Engineer: The target is the purine nucleoside phosphoramidase from Orientia: MSIVTKSLSYDRNNVFAKILRNELSANIVYKDNKILAFHDINPIASTHILVIPNGEYIDYCDFLSKASSDDICHYFSTINSMVKQFKLDQSGFKLVTHNGKGGGQEIPHFHTHIISNQKIESN

The starting binder is an antibody Fv: VH: EVKLVESGGGLVKPGGSLKLSCAASGFTFSFSQMSWVRQTPEKRLEWVVSINAAEVKNYLDSVKGRFTVSRDNARNILYLQMTSLRSEDTAMYFCARLLGPGRAGDEDKTVWGAGTSVTVSS VL: DVLMTQTPLSLPVSLGDQASISCRSSQTLQYSPGINLLDWFLQKPGQSPKLLIYKASNRYSGVPDRFSGSGSGTDFTLKISRVEAEDLGVYYCFQILLIPLTFGGGTKLEIK

A model of the two together, with the target as the first chain:
Amino acid sequence: MSIVTKSLSYDRNNVFAKILRNELSANIVYKDNKILAFHDINPIASTHILVIPNGEYIDYCDFLSKASSDDICHYFSTINSMVKQFKLDQSGFKLVTHNGKGGGQEIPHFHTHIISNQKIESN
Amino acid sequence: EVKLVESGGGLVKPGGSLKLSCAASGFTFSFSQMSWVRQTPEKRLEWVVSINAAEVKNYLDSVKGRFTVSRDNARNILYLQMTSLRSEDTAMYFCARLLGPGRAGDEDKTVWGAGTSVTVSS
Amino acid sequence: DVLMTQTPLSLPVSLGDQASISCRSSQTLQYSPGINLLDWFLQKPGQSPKLLIYKASNRYSGVPDRFSGSGSGTDFTLKISRVEAEDLGVYYCFQILLIPLTFGGGTKLEIK
């Protein structure tokens, strides 16, 4: 085992990192200096949005340990603003994060799923 | 019904300008990623630009600095301001809502307008 | 930029024939296992392009089941099991993984 090859640090070649750098396309629904939100590539409901911090945080624990209090507050306040803007709070929604391999996390960049049976582009 | 109607095309000399418009109806325009796609006289399709709900814009390299996409969400209008036009910009310009990555199934609606013709000729 | 190469450029057929159109990309179009961001469009004469297949193999709503898409990575195929008159036109593949988004050069399906 080589300490130089250990994956204990943020992997900048993950798909969300590439989306943040505008190398891969994404169907983006919200962006600011700290946050990006876009439709999940393989949705499981009528609305399935991923919300990520722009910062390089591997998972939930990494985000909560390393991000500033202001950034943490902004992240969750922005999710609240988005669900209200998209009117997902009317019929209801889930917020889900999968943490680590055992929790089903597939992309090593902290993200929150917004999942709702309400379609944001429906009449 | 979901509908896109382009306008503003025409004949223009090299170096000239045109502004294309696309009127959208039948869907929540402000939540949608919108695109301009052009078709050359040789029938080659080229993606020109996209603008998403967050106002993130991506341009074909050959039009960067000359074309500007914008949207008026209150009026449901997509715009393409074209400047410094060249003969190779001659094409039919389509307004489109394309399936982006991450949209699902049968409920996603792709829609293209009928196009507006732009001819750049001396 | 991702180069998209379609073959053949022209495909003459008789009605009822099977048709097969190839699209090859210069870079992988695989986003994740089982997800390839390659679409197929048909443009009939005088019309705008219409989506047939998305994510390499999924038929878009209202598309007849005689159309099927397959492939992964850099090699993709559109098949029409029994060509009908309404299927004539130009077929384009389109990659939506990498910016800039790029189309193939087109394959004209026409009566021989």

Where does it sit?

Analyst: The modelled site covers the target's loop from N22 to I28, the strand after it, the loop from D40 to P43, and a patch formed by F86 and the tail around I120. Numbering is sequential along each chain, and binder residues are always marked heavy or light. Every structure and outcome here comes from comparing computed models, and none is measured. Each round edits the best design so far, the template.

Engineer: The first round has G to S at heavy position 102 and I to L at light position 96. The glycine grazes target H39, D40, I41 and P43, and the isoleucine's backbone hydrogen-bonds to S25. Is this variant worth synthesizing for tighter binding?

Analyst: Probably not; predicted binding looks unchanged, so the template stays. The serine brushes target P43 and S46, and the leucine loses the S25 bond. New contacts, including a hydrogen bond from light K55 to target N42, may offset the loss.

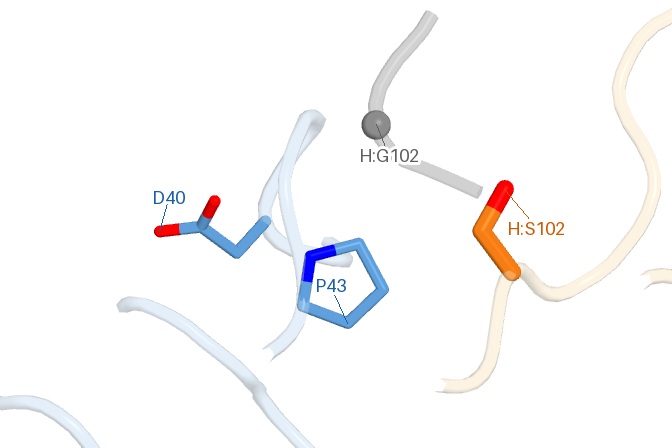
G to S at heavy position 102 near target D40 and P43, with the old binder laid onto the new pose, the old residue gray, the new orange and the target's blue. Each close-up shows one of several predicted models, with close polar atoms joined by dashes; the discussion ignores those that don't recur across predictions.

Engineer: Heavy P101 rests against target S25 and A26. Does P to M at that position reduce binding?

Analyst: No, predicted binding holds, and the template is unchanged. Methionine keeps the S25 contact but gives up A26, which suggests that proline's ring is not essential here.

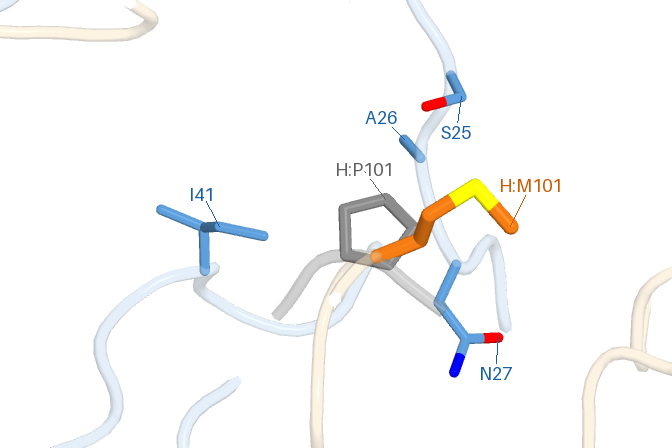
P to M at heavy position 101, with target S25, A26, N27 and I41.

Engineer: Light K55 hydrogen-bonds to the backbone of target I41. Light L97 lies against L24 and pairs backbones with S25. Briefly: K to Q at light position 55, L to I at light position 97, and binding?

Analyst: The pair greatly impairs predicted binding and is dropped. Glutamine finds no stable contact, perhaps for lack of reach. Isoleucine keeps leucine's contacts, but light I99 comes away from target N22 and L24, and light L37 from I41. Either edit could be responsible.

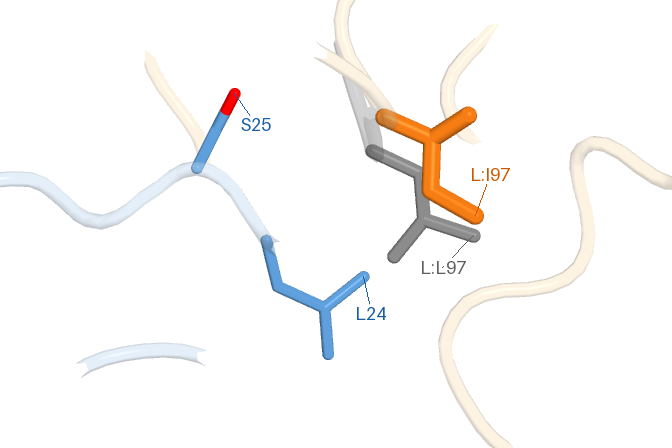
L to I at light position 97, with target L24 and S25.

Engineer: Suppose someone swapped G to Y at heavy position 102, where glycine just skims the target around I41. Would that be an upgrade?

Analyst: No, the prediction is more of a wash, so glycine stays. Even tyrosine only brushes target D40, I41 and P43. The position seems to offer room but little to grip.

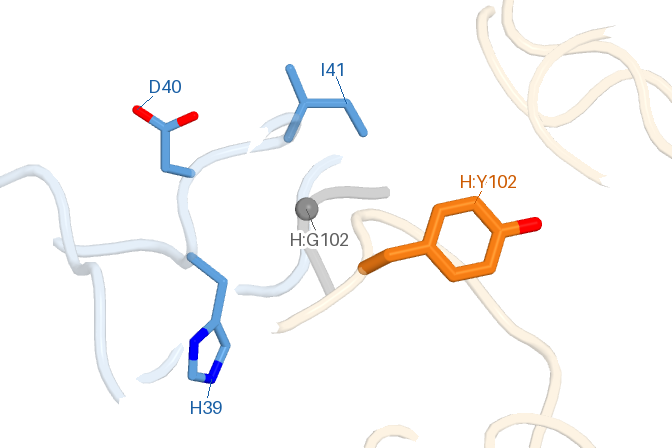
G to Y at heavy position 102, with target H39, D40 and I41.

Engineer: Take I to R at light position 96 with L to F at light position 101. The isoleucine has its backbone bond to target S25, which the leucine scarcely reaches. Is that worth synthesizing?

Analyst: No, it is predicted to bind worse. Arginine loses the bond and only grazes target S25 and I41. Phenylalanine presses against S25, while light I99 loses L24. Extra bulk or an unpartnered charge may disturb this light-chain loop.

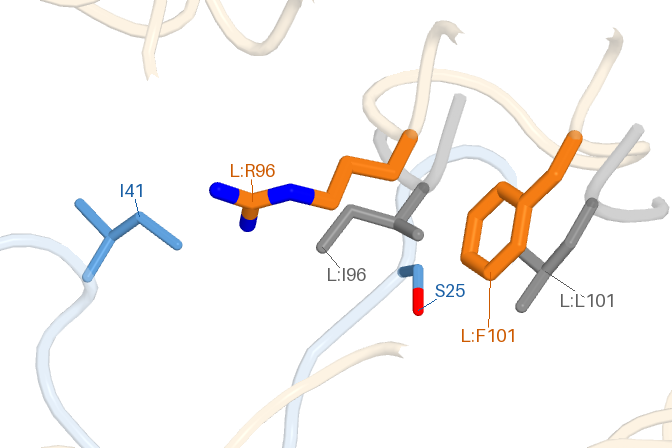
I to R at light position 96 and L to F at light position 101, with target S25 and I41.

Engineer: Light L37 sits against target I41. Does L to I at that position reduce binding?

Analyst: Yes, it reduces predicted binding, so leucine stays. Isoleucine still meets I41, and the only contact lost is between heavy P101 and target A26. That also went harmlessly in earlier rounds, so the contacts don't explain this result.

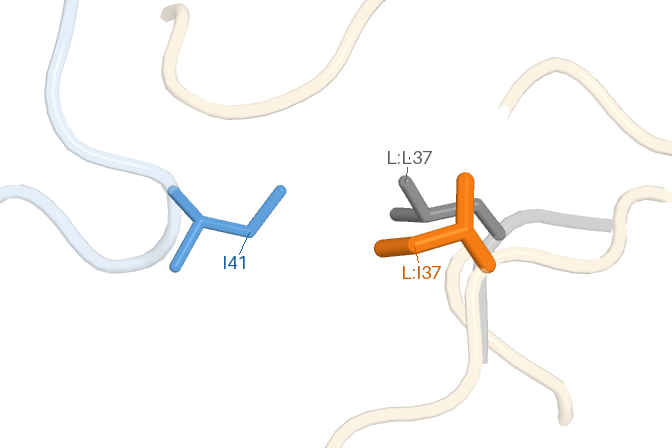
L to I at light position 37, with target I41.

Engineer: Light L97 holds target L24 and S25, and light I99 covers N22, L24 and S25. Briefly: L to F at light position 97, I to A at light position 99, and binding?

Analyst: Predicted binding is severely impaired. The binder cannot be placed reliably, so its new contacts are unknown. Phenylalanine may crowd the loop, or alanine may remove needed hydrophobic surface.

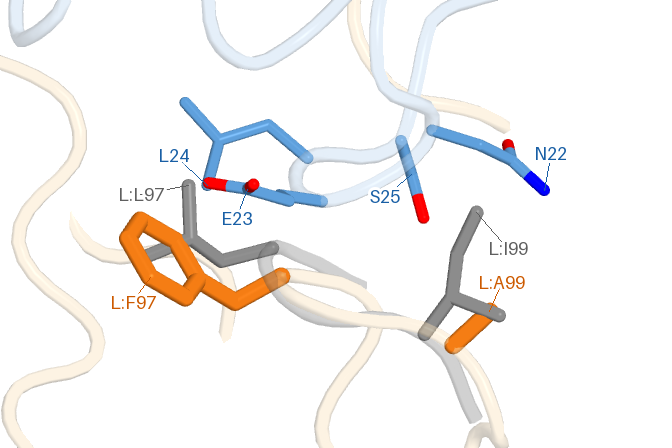
L to F at light position 97 and I to A at light position 99, with target N22, E23, L24 and S25.

Engineer: Suppose the only edit were L to Y at light position 101, where leucine has that faint contact with target S25. An upgrade?

Analyst: No, a large predicted downgrade. Tyrosine settles against S25, but the heavy chain loses contacts with target A26, K31 and K119. Together with the phenylalanine round, this suggests that an aromatic ring here disturbs how the Fv sits. A new local contact need not improve the whole interface.

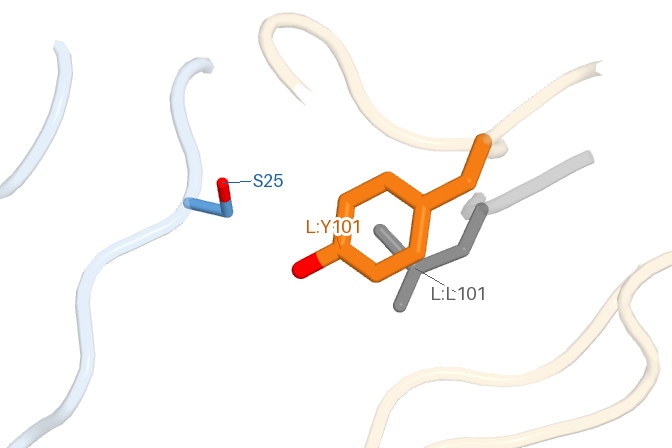
L to Y at light position 101, with target S25.

Engineer: Consider T to I at heavy position 28 with K to W at light position 55. The threonine brushes target E121 and S122, and the lysine bonds to the I41 backbone. Worth synthesizing?

Analyst: No, it is expected to bind far worse. Isoleucine only grazes target S122, and tryptophan leans on I41 without the hydrogen bond. Both replacements of light K55 lose that bond and fare badly, so it probably matters, though neither comes alone.

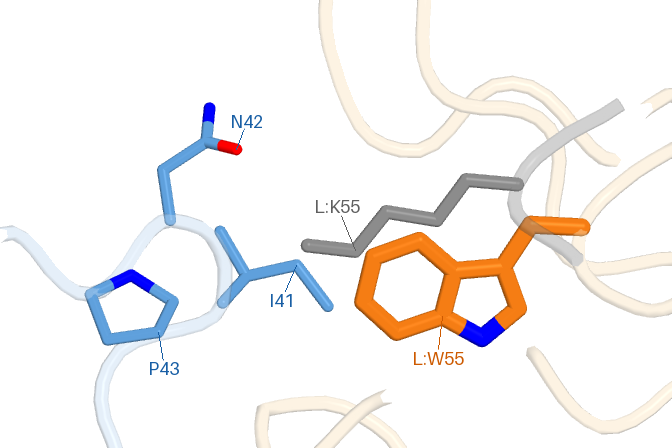
K to W at light position 55, with target I41, N42 and P43.

Engineer: Light L97 and light L98 both touch target L24, and the former bonds to S25. Does L to I at light position 97, with L to R at light position 98, reduce binding?

Analyst: Yes, sharply, in the prediction. Isoleucine keeps its hold on target L24 and S25, while arginine trades L24 for a hydrogen bond to the E23 backbone. Light I99 loses N22 and L24, as in the other round with this isoleucine. Branching close to the backbone may shift the loop, though arginine's lost hydrophobic contact could also contribute.

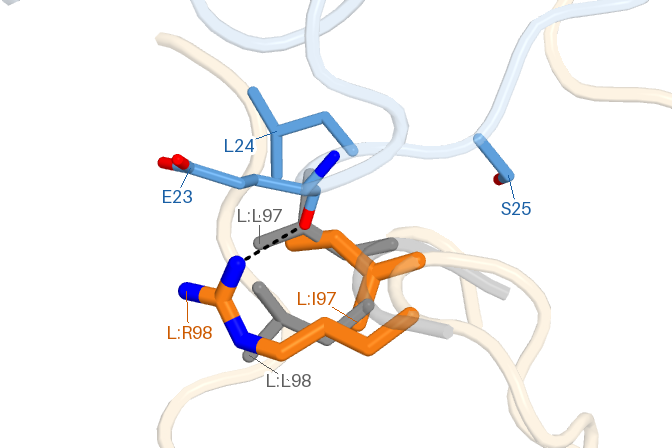
L to I at light position 97 and L to R at light position 98, with target E23, L24 and S25.

Engineer: Heavy A53 skims target I28 and V29, and heavy A54 nestles against Y30 and K31. Briefly: A to S at heavy position 53, A to M at heavy position 54, and binding?

Analyst: The pair greatly impairs computed binding, so the template is still the starting design. Serine bonds to the backbone of target I28, and methionine leaves Y30 and K31 for I28. Contacts shift across both chains, suggesting that the larger side chains fit only by reseating the binder.

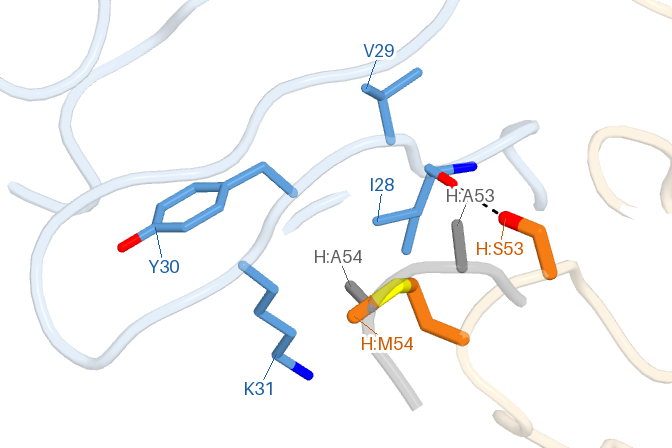
A to S at heavy position 53 and A to M at heavy position 54, with target I28, V29, Y30 and K31.

Engineer: Heavy F31 lies against target F86 and I120. Suppose someone swapped F to L at that position. Would that be an upgrade?

Analyst: Yes, a predicted upgrade, and it becomes the template. Leucine keeps both contacts and adds target E121 and S122. Heavy A54 gains V29 while losing K31, and heavy V56 meets I28. A smaller, more flexible hydrophobic side chain probably lets the tail and the heavy chain fit more closely.

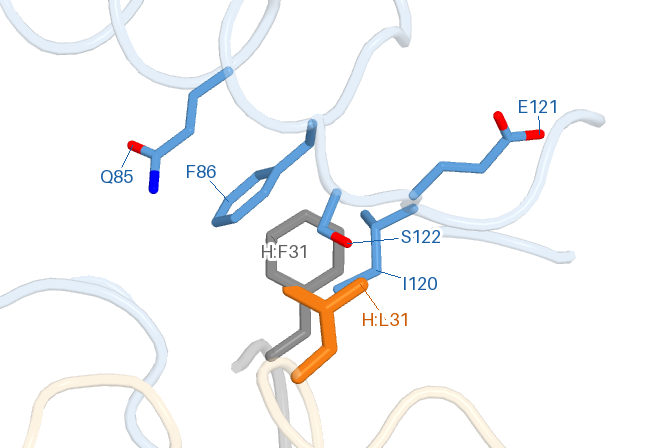
F to L at heavy position 31, with target Q85, F86, I120, E121 and S122.

Engineer: In this template, heavy P101 rests on target I41, and light I96 has its backbone bond to S25. Is P to G at heavy position 101, with I to V at light position 96, worth synthesizing?

Analyst: Yes, likely worth it: predicted binding improves, and both edits enter the template. Yet glycine makes no lasting contact, and valine only grazes target S25, so the contacts don't explain the gain. Less bulk may let neighbouring residues settle, but neither edit can be credited alone.

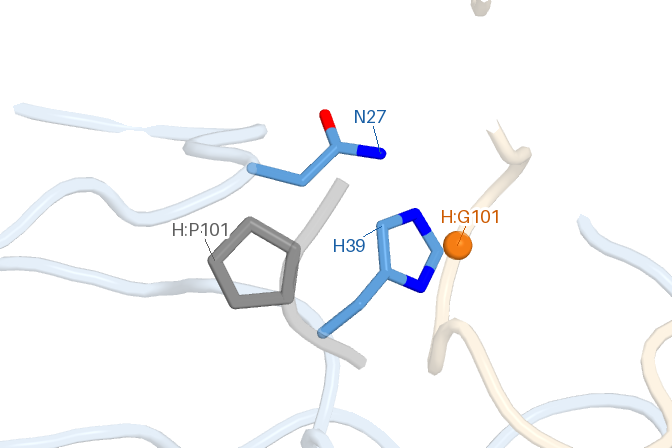
P to G at heavy position 101, with target N27 and H39 and the old binder laid onto the new pose.

Engineer: Heavy G101 now has no stable partner, and light L97 still holds target L24 and S25. Does G to T at heavy position 101, with L to M at light position 97, reduce binding?

Analyst: Yes, it reduces predicted binding, and neither edit is kept. Threonine reaches target I41, and methionine preserves the L24 contact and the S25 backbone bond. Those contacts show no clear cause. Renewed bulk at heavy position 101 or the loss of leucine's shape might be the cost.

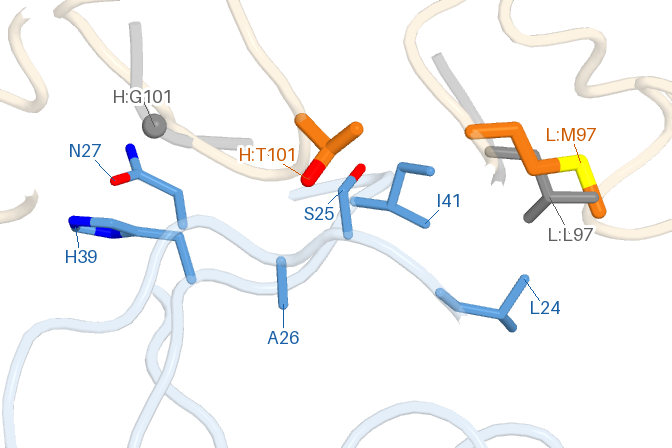
G to T at heavy position 101 and L to M at light position 97, with target L24 to N27, H39 and I41.

Engineer: Which design comes out best overall?

Analyst: The one carrying F to L at heavy position 31, P to G at heavy position 101 and I to V at light position 96. It is predicted to bind far better than the start, with a confidently modelled interface: VH: EVKLVESGGGLVKPGGSLKLSCAASGFTFSLSQMSWVRQTPEKRLEWVVSINAAEVKNYLDSVKGRFTVSRDNARNILYLQMTSLRSEDTAMYFCARLLGGGRAGDEDKTVWGAGTSVTVSS VL: DVLMTQTPLSLPVSLGDQASISCRSSQTLQYSPGINLLDWFLQKPGQSPKLLIYKASNRYSGVPDRFSGSGSGTDFTLKISRVEAEDLGVYYCFQVLLIPLTFGGGTKLEIK

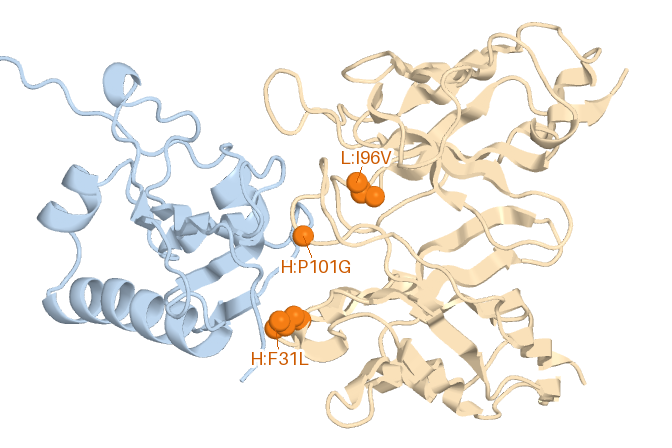
The final complex, with the target pale blue, the binder pale orange and the side chains that differ from the start as orange spheres.

Engineer: What does this target want from a binder?

Analyst: The predictions favor aliphatic side chains around target L24, supplied by light L97, light L98 and light I99, with backbone hydrogen bonds to E23 and S25. Around target I41, they favor the hydrophobic surfaces of light Y31 and light L37, plus light K55 as a long hydrogen-bond donor. Leucine suits heavy position 31, against target F86 and the tail. Heavy N52, the small heavy A54 and heavy V56 line the stretch from target I28 to K31, while heavy N58 offers a polar partner for N22. Glycine at heavy position 101 and valine at light position 96 are favored as a pair.

Single edits argue against tyrosine at light position 101 and isoleucine at light position 37. Paired edits argue, less directly, against replacing light K55, altering light positions 97 to 99, putting arginine at light position 96, or enlarging heavy A53 and heavy A54.